# Substitutions in a nanobody against a nitrite reductase subunit

The target was the small subunit of nitrite reductase (NAD(P)H) from Mycobacteriales.

Target sequence: MSVIDAQIAKLDSERLEWTSACPLSHLIPGRGVAVLLRGGEQVALFLLEDGTLRAVGNFDPYGRASVMSRGLVGDRDGEPIVVSPLLKQAFSLVDGRALDDESVSLPVYEIRVWAGVVQVHSTIRAVESVS

Starting nanobody, numbered sequentially rather than by an antibody scheme: ELQLVESGGGLVQAGGSLTVSCAASGFTFSTSSLGWSRQAPGKERELVAGIFDAGFTIYADTVKGRFTISRDNAKNTLYLQMNSLKPEDTAMYYCARQEGGQGTTNYKIYWGQGTQVTVSG

The predicted pose of the binder on its target:
Amino acid sequence: MSVIDAQIAKLDSERLEWTSACPLSHLIPGRGVAVLLRGGEQVALFLLEDGTLRAVGNFDPYGRASVMSRGLVGDRDGEPIVVSPLLKQAFSLVDGRALDDESVSLPVYEIRVWAGVVQVHSTIRAVESVS
Amino acid sequence: ELQLVESGGGLVQAGGSLTVSCAASGFTFSTSSLGWSRQAPGKERELVAGIFDAGFTIYADTVKGRFTISRDNAKNTLYLQMNSLKPEDTAMYYCARQEGGQGTTNYKIYWGQGTQVTVSG
């Protein structure tokens, strides 16, 4: 247990870091890019048509594969969404929730631009959780 | 009044070292996103190094391992230590502060007037 506890503490420390993901010029509006955070998490980044940046987990819990960066970006009643390429499940890019199943969600990450470089924070932004 | 004033540029031989400084005022220095960019004649301005509120740094691939960005919050001064200088490092070096860019591509960069670094040989 103590070795596992030490690993958890190390992972928590690493999750407080910003990772330089890519130049902003590499993002295309309406398309996703997959990046690997320093802590080993794979994240899908999206540039929306209005200039908004969103970051969610790249793992599709329905398809059990890291493919969300290849999903189709759209909206539902004005809320930005991404649709998985495998099983066509839709997730909110705002809070990560699956639109048809409130018990399922993608983790959501903070994202910013600095001097033309896109950065993602390793800390998962809270998606409402009862557990 | 926001001010960014660079100093320390000059002529240096290839393989040499130089430190440029940026004295800043008119904003909260310790929590700002700050950096250095450079522009060589006939080229676009390019990011050289950046430093963030948590102390994280980024570097252009062309300067990694040779340049070090740092800041002194007590003196409101940003530094760029440049080692192993090459002729292609010759450029006007600009201090920068960025405002915005959180969750959006909407951001604003404030530039200093620049300091010339010339590497001969």
């Amino acid at each position: 247990m103590s070795v596992i506890d030490a690993q958890i503490a190390k992972l928590d420390s690493e999750r407080l870091e910003w990772t330089s993901a890519c130049p902003l010029s590499h993002l295309i509006p309406g398309r996703g890019v997959a990046v690997l955070l320093r802590g080993g998490e794979q994240v899908a980044l999206f540039l929306l048509e209005d200039g908004t940046l969103r970051a969610v987990g790249n793992f599709d819990p329905y398809g059990r594969a890291s493919v969300m960066s290849r999903g189709l970006v759209g909206d539902r009643d004005g809320e930005p969404i991404v649709v998985s390429p495998l099983l066509k499940q839709a997730f909110s890019l705002v809070d990560g929730r699956a639109l048809d199943d409130e018990s399922v969600s993608l983790p959501v990450y903070e994202i910013r631009v600095w001097a033309g470089v896109v950065q993602v924070h390793s800390t998962i932004r809270a998606v409402e959780s009862v557990s | 009044e926001l001010q960014l004033v660079e100093s320390g540029g000059g002529l240096v031989q290839a393989g040499g070292s130089l430190t440029v400084s940026c004295a800043a005022s008119g904003f909260t220095f310790s929590t700002s996103s700050l950096g250095w960019s450079r522009q060589a004649p006939g080229k676009e301005r390019e990011l050289v190094a950046g430093i963030f509120d948590a102390g994280f740094t980024i570097y252009a691939d062309t300067v990694k391992g040779r340049f070090t960005i740092s800041r002194d919050n007590a003196k409101n001064t940003l530094y760029l230590q440049m080692n192993s200088l090459k002729p292609e490092d010759t450029a006007m070096y600009y201090c920068a502060r960025q405002e915005g860019g959180q969750g959006t591509t909407n951001y604003k960069i404030y530039w200093g007037q620049g300091t010339q670094v010339t590497v001969s040989g």

All structures and binding outcomes here were predicted by computation, and none came from an assay.

## 1. F56S

Applied to the starting nanobody, F56S yielded a far tighter predicted binder. Phe56 in CDR2 had rested against the target's Glu17 and Trp18, whereas serine made no consistent contact in this model. Lost contacts alone did not explain the gain, though the bulky ring may have kept CDR2 from settling into a better position. This mutant became the reference, the design on which the next was built and against which it was judged.

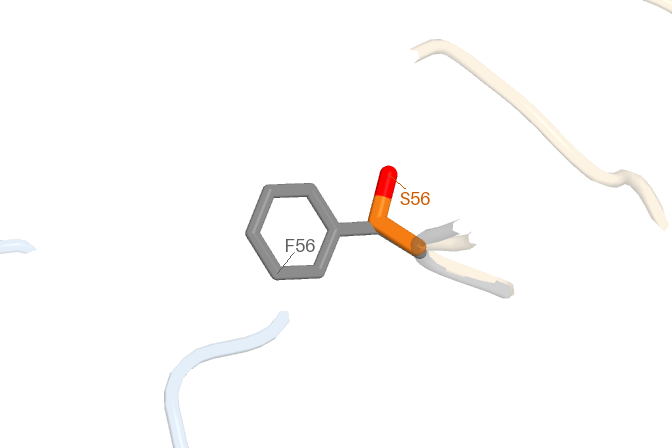
F56S, with the old binder laid onto the new pose, the old side chain gray and the new one orange; target residues, blue in close-ups, were too distant to draw. Only one of the repeated predictions is pictured each time, with dashes for its possible hydrogen bonds; the text follows the consensus of the predictions, so the two can differ.

## 2. T105I

The T105I mutant's predicted affinity was maintained. In CDR3, isoleucine kept the backbone hydrogen bond with target Gly51 and extended the packing from Leu24 and Leu53 to Leu47 and Gly51. It gave up the threonine hydroxyl's bond to the Gly51 backbone, so the two effects may have cancelled. Thr105 stayed.

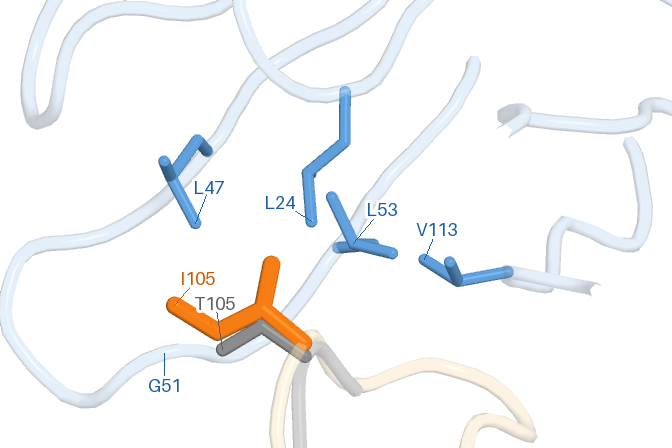
T105I beside target Leu24, Leu47, Gly51, Leu53 and Val113.

## 3. I58F

For I58F, the predicted outcome was a gain of affinity. Ile58 in CDR2 had packed against target Trp18 and Gln119, while phenylalanine only grazed these and Ser20. The benefit probably arose nearby: binder Thr57 gained a backbone hydrogen bond with Trp18, binder Phe52 reached the same tryptophan, and framework Leu47 met target Val117. The mutant became the reference.

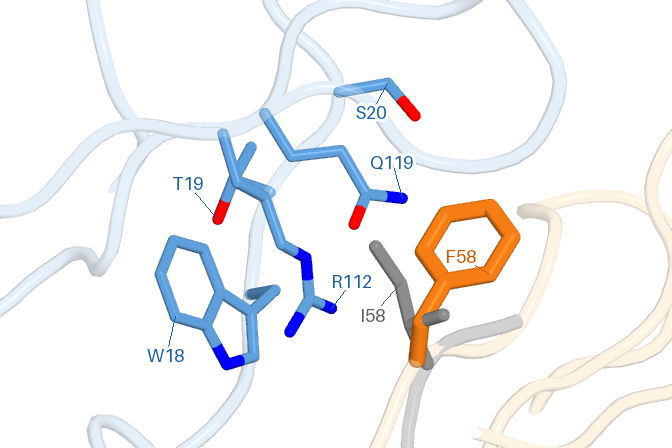
I58F with target Trp18, Ser20 and Gln119 among its neighbours.

## 4. S33Q+G103Y

Together, S33Q+G103Y enhanced computed affinity. In CDR1, position 33 traded contact with target Trp114 for a hydrogen bond to Arg112, within reach of the longer glutamine. In CDR3, Tyr103 kept glycine's backbone bonds with target Leu53 and Ile111 and added packing against Glu110 and Ile111, although binder Thr104 lost a bond to target Gly51. Either substitution could have supplied the gain, and both entered the reference.

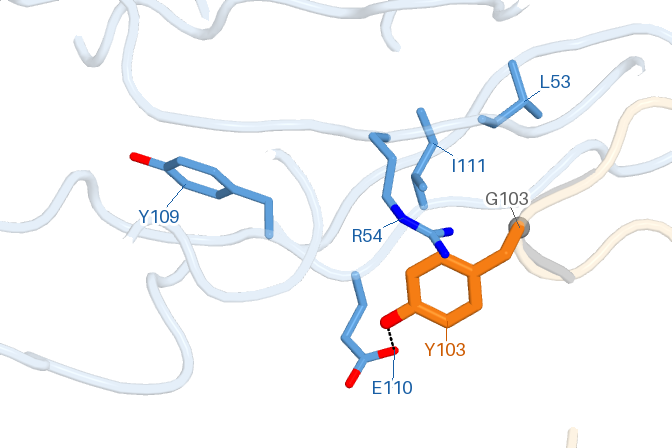
G103Y beside target Leu53, Arg54, Tyr109, Glu110 and Ile111.

## 5. T57M

T57M left predicted affinity about where it was. This CDR2 residue had paired its backbone with target Leu16 and Trp18, and methionine retained only the Trp18 bond. A contact made through the main chain plausibly depended little on the side chain. The reference kept Thr57.

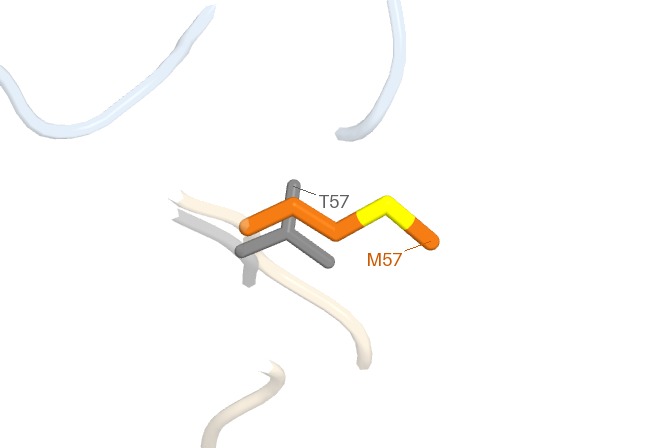
T57M, with no target residue near enough to draw.

## 6. Y107L

Modelled binding strength for Y107L seemed far lower than for the reference. Leucine in this CDR3 position still lay against target Val113, but it could not replace tyrosine's hydrogen bond to the Gly116 backbone. The ring's reach and its hydroxyl probably both mattered, and Tyr107 was retained.

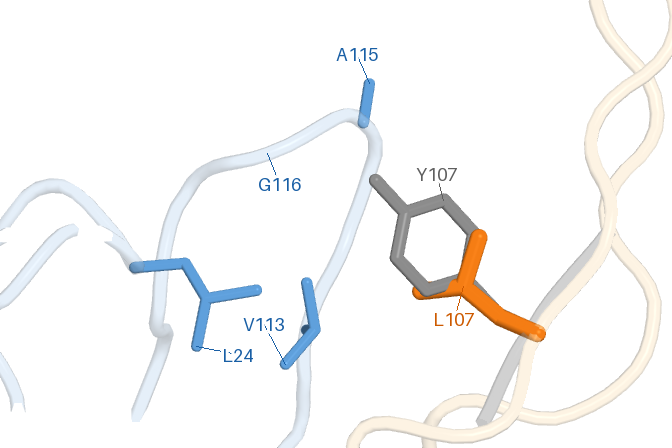
Y107L near target Leu24, Val113, Ala115 and Gly116.

## 7. F58L+Y103G

Applying F58L+Y103G yielded a far looser predicted binder. Leu58 in CDR2 touched target Trp18 but not Gln119, which Phe58 packed against in the current reference. Gly103 in CDR3 kept its backbone bonds but lost the packing against target Glu110 and Ile111.

Binder Thr104 regained its bond to Gly51, but binder Gln33, Leu47 and Phe52 lost their respective contacts with target Arg112, Val117 and Trp18. Removing two aromatic rings apparently loosened a broad area, with the share of each unresolved. Neither substitution was kept.

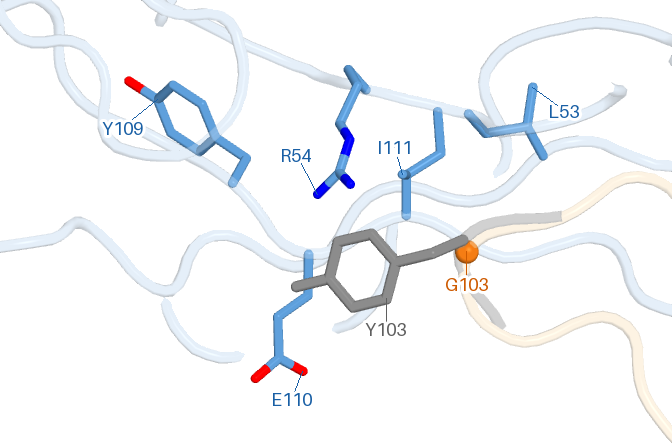
Y103G beside target Leu53, Arg54, Tyr109, Glu110 and Ile111.

## 8. T57W+Y103V

The T57W+Y103V mutant's computed affinity decreased. Trp57 in CDR2 preserved both backbone bonds and added contacts with target Ser13, Leu16 and Glu17, while binder Gln33 gained contact with target Trp114. Val103 in CDR3 also preserved its backbone bonds but, like glycine, lacked tyrosine's packing against Glu110 and Ile111. That loss was a plausible cause, though a penalty from the large tryptophan could not be excluded. The reference stood.

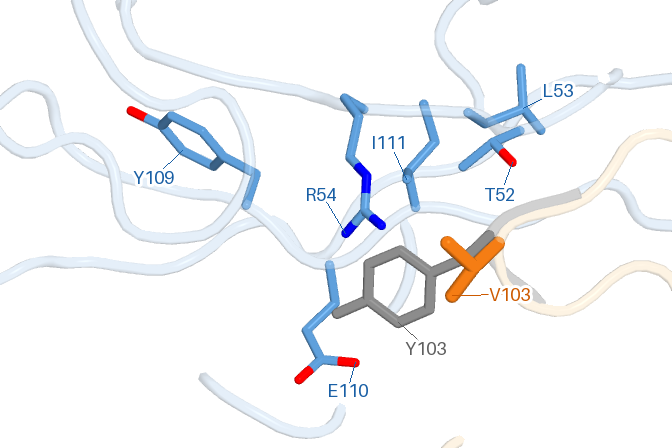
Y103V with nearby target residues including Leu53, Glu110 and Ile111.

## 9. A54M

For A54M, the prediction was essentially no change in affinity. Alanine and methionine alike only brushed target Leu16, suggesting that this CDR2 position lay at the rim, where a longer side chain found little to bury. Ala54 remained.

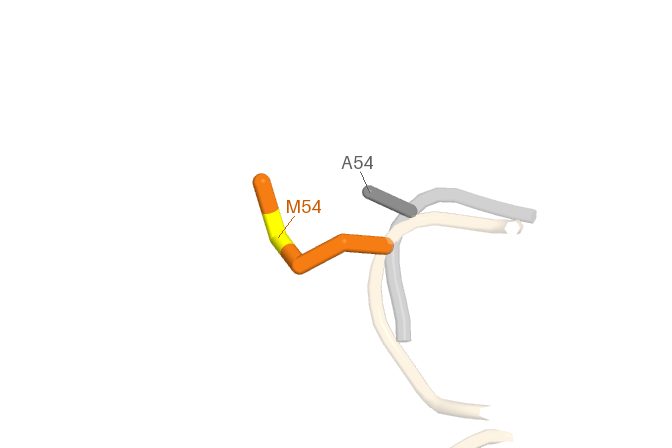
A54M, with no target residue within drawing distance.

## 10. G35A+F52T

The G35A+F52T substitutions sharply reduced predicted affinity. Position 35 in CDR1 made only glancing contact with target Trp114 before and after. In CDR2, Phe52 had spanned target Trp18, Arg112 and Trp114, but threonine reached only Trp114.

Three polar links also disappeared: binder Gln33's hydrogen bond and Asp53's salt bridge to Arg112, and binder Ser56's hydrogen bond to Trp18. The contacts pointed to the missing ring, although this pair did not isolate it. Both substitutions were set aside.

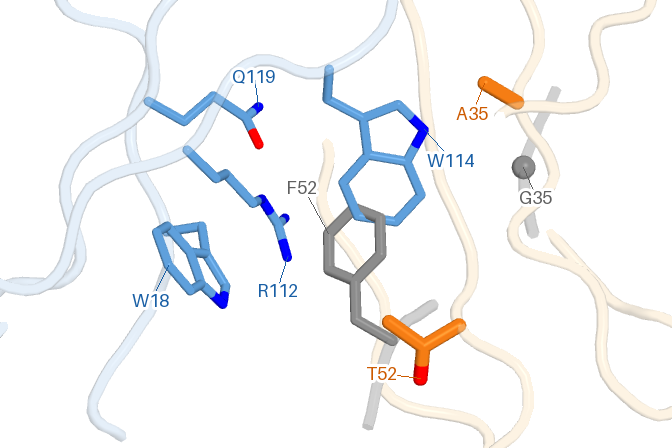
G35A+F52T facing target Trp18, Arg112, Trp114 and Gln119.

## 11. T105S

T105S left expected affinity much as it was. Serine in CDR3 lost contact with target Leu53 but kept Leu24 and the backbone pairing with Gly51, and it made a further hydrogen bond to that glycine. Alongside T105I, this suggested that the main-chain bond mattered more than the exact side chain. Thr105 stayed.

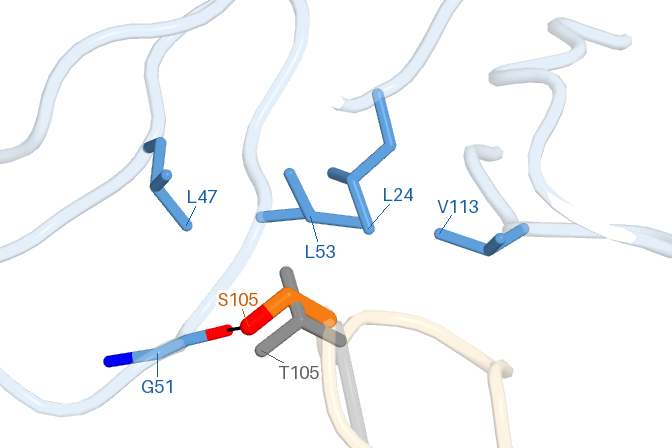
T105S beside target Leu24, Leu47, Gly51, Leu53 and Val113.

## 12. Y107V

Predicted binding for Y107V appeared much weaker than for the reference. Like leucine, valine preserved this CDR3 position's contact with target Val113 and lost the hydrogen bond to Gly116. Two aliphatic replacements thus suggested that hydrophobic contact alone was insufficient here. Tyr107 was kept.

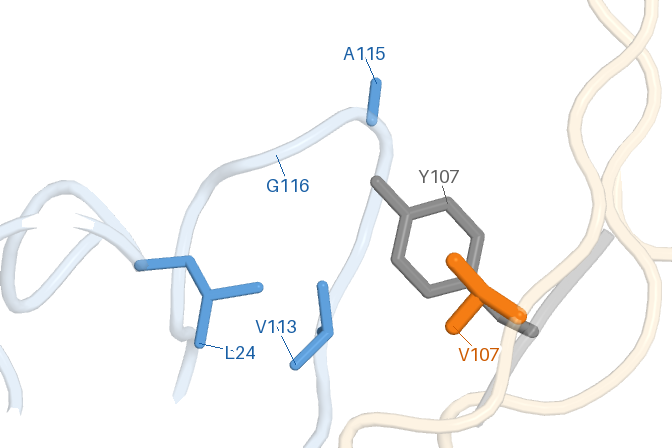
Y107V near target Leu24, Val113, Ala115 and Gly116.

## 13. L34I+T104M

Introducing L34I+T104M yielded a looser binder in the predictions. Position 34 in CDR1 remained at the fringe of target Trp114. In CDR3, Thr104 had skimmed target Gly51, Thr52, Leu53 and Val113, whereas methionine settled against Thr52. Binder Gln33 gained contact with Trp114, but binder Asp53 lost its salt bridge with Arg112. That lost charge pair may have outweighed the new packing, though it could not be traced to either substitution. Neither was carried forward.

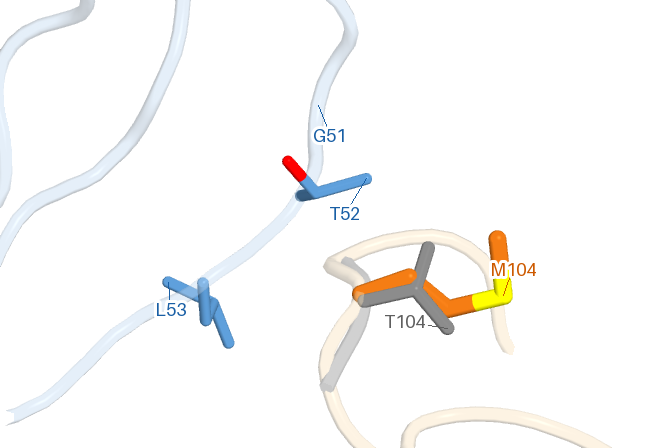
T104M beside target Gly51, Thr52 and Leu53.

## 14. F52L+G101E

The F52L+G101E mutant's predicted affinity fell steeply. The nanobody could not be placed reliably on the target, so no new contacts could be read. In the reference, Phe52 in CDR2 had touched target Trp18, Arg112 and Trp114, and Gly101 in CDR3 had paired its backbone with target Val113. Leucine may have filled the first site poorly, or glutamate may have crowded the second. The reference was unchanged.

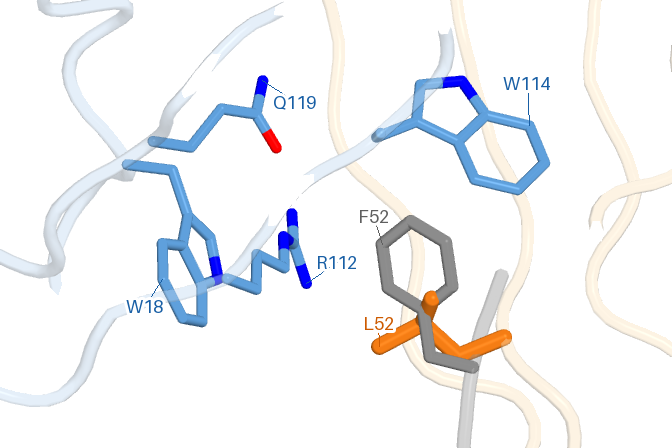
F52L with target Trp18, Arg112, Trp114 and Gln119.

## 15. F52N

For F52N, the predicted outcome was a large loss of affinity. The small, polar asparagine held none of the CDR2 ring's contacts with target Trp18, Arg112 and Trp114. Binder Gln33 picked up contact with Trp114, but the polar links from binder Gln33, Asp53 and Ser56 vanished, as with G35A+F52T. This single substitution isolated the importance of Phe52, which probably supported its neighbours' bonds as well as packing directly. Phe52 stayed.

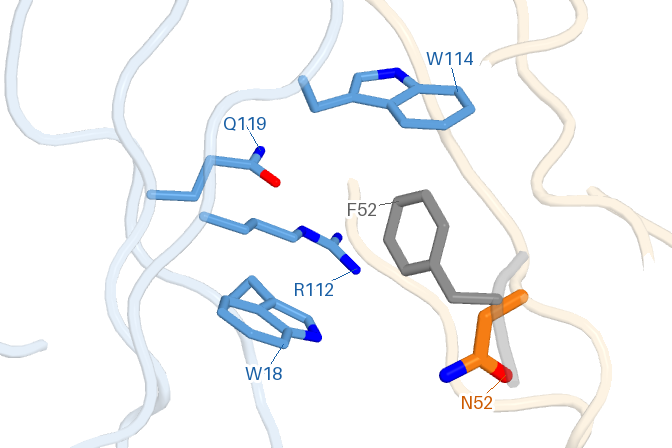
F52N facing target Trp18, Arg112, Trp114 and Gln119.

## The final design and what the target favored

The best design was mutant 4, carrying S33Q+F56S+I58F+G103Y. It was predicted to bind far more tightly than the start, with a confidently modelled interface.

Final sequence: ELQLVESGGGLVQAGGSLTVSCAASGFTFSTSQLGWSRQAPGKERELVAGIFDAGSTFYADTVKGRFTISRDNAKNTLYLQMNSLKPEDTAMYYCARQEGGQYTTNYKIYWGQGTQVTVSG

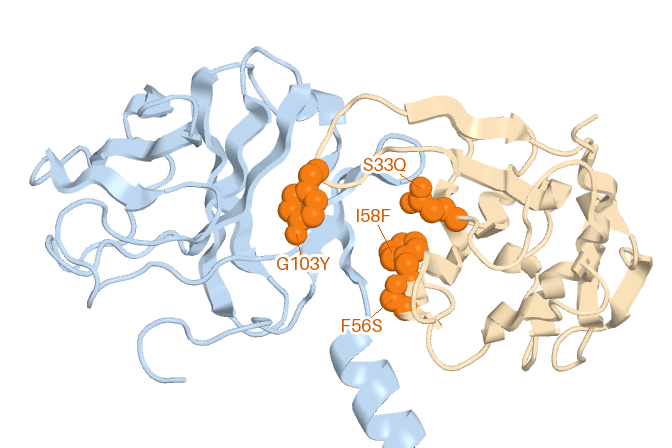
The final complex, with the target pale blue, the binder pale orange and side chains that differ from the start as orange spheres.

The predictions favored a binder that gripped the target's strands with both aromatic side chains and backbone hydrogen bonds. The clearest side-chain preferences were phenylalanine at binder position 52, against target Trp18, Arg112 and Trp114, and tyrosine at 107, reaching target Val113 and Gly116. Small, polar serine was strongly preferred to phenylalanine at 56, and phenylalanine to isoleucine at 58. Gln33 and Tyr103 were favored as a pair, with Gln33 joining binder Asp53 in holding Arg112.

Binder positions 57, 101, 103 and 105 supplied the backbone pairing, and the single substitutions at 54, 57 and 105 made little difference. The predictions argued against a bulky ring at 56, aliphatic replacements for Tyr107, shrinking Phe52, and removing the rings at 58 and 103 together. Every mutant that lost the salt bridge to target Arg112 was also predicted to bind more weakly.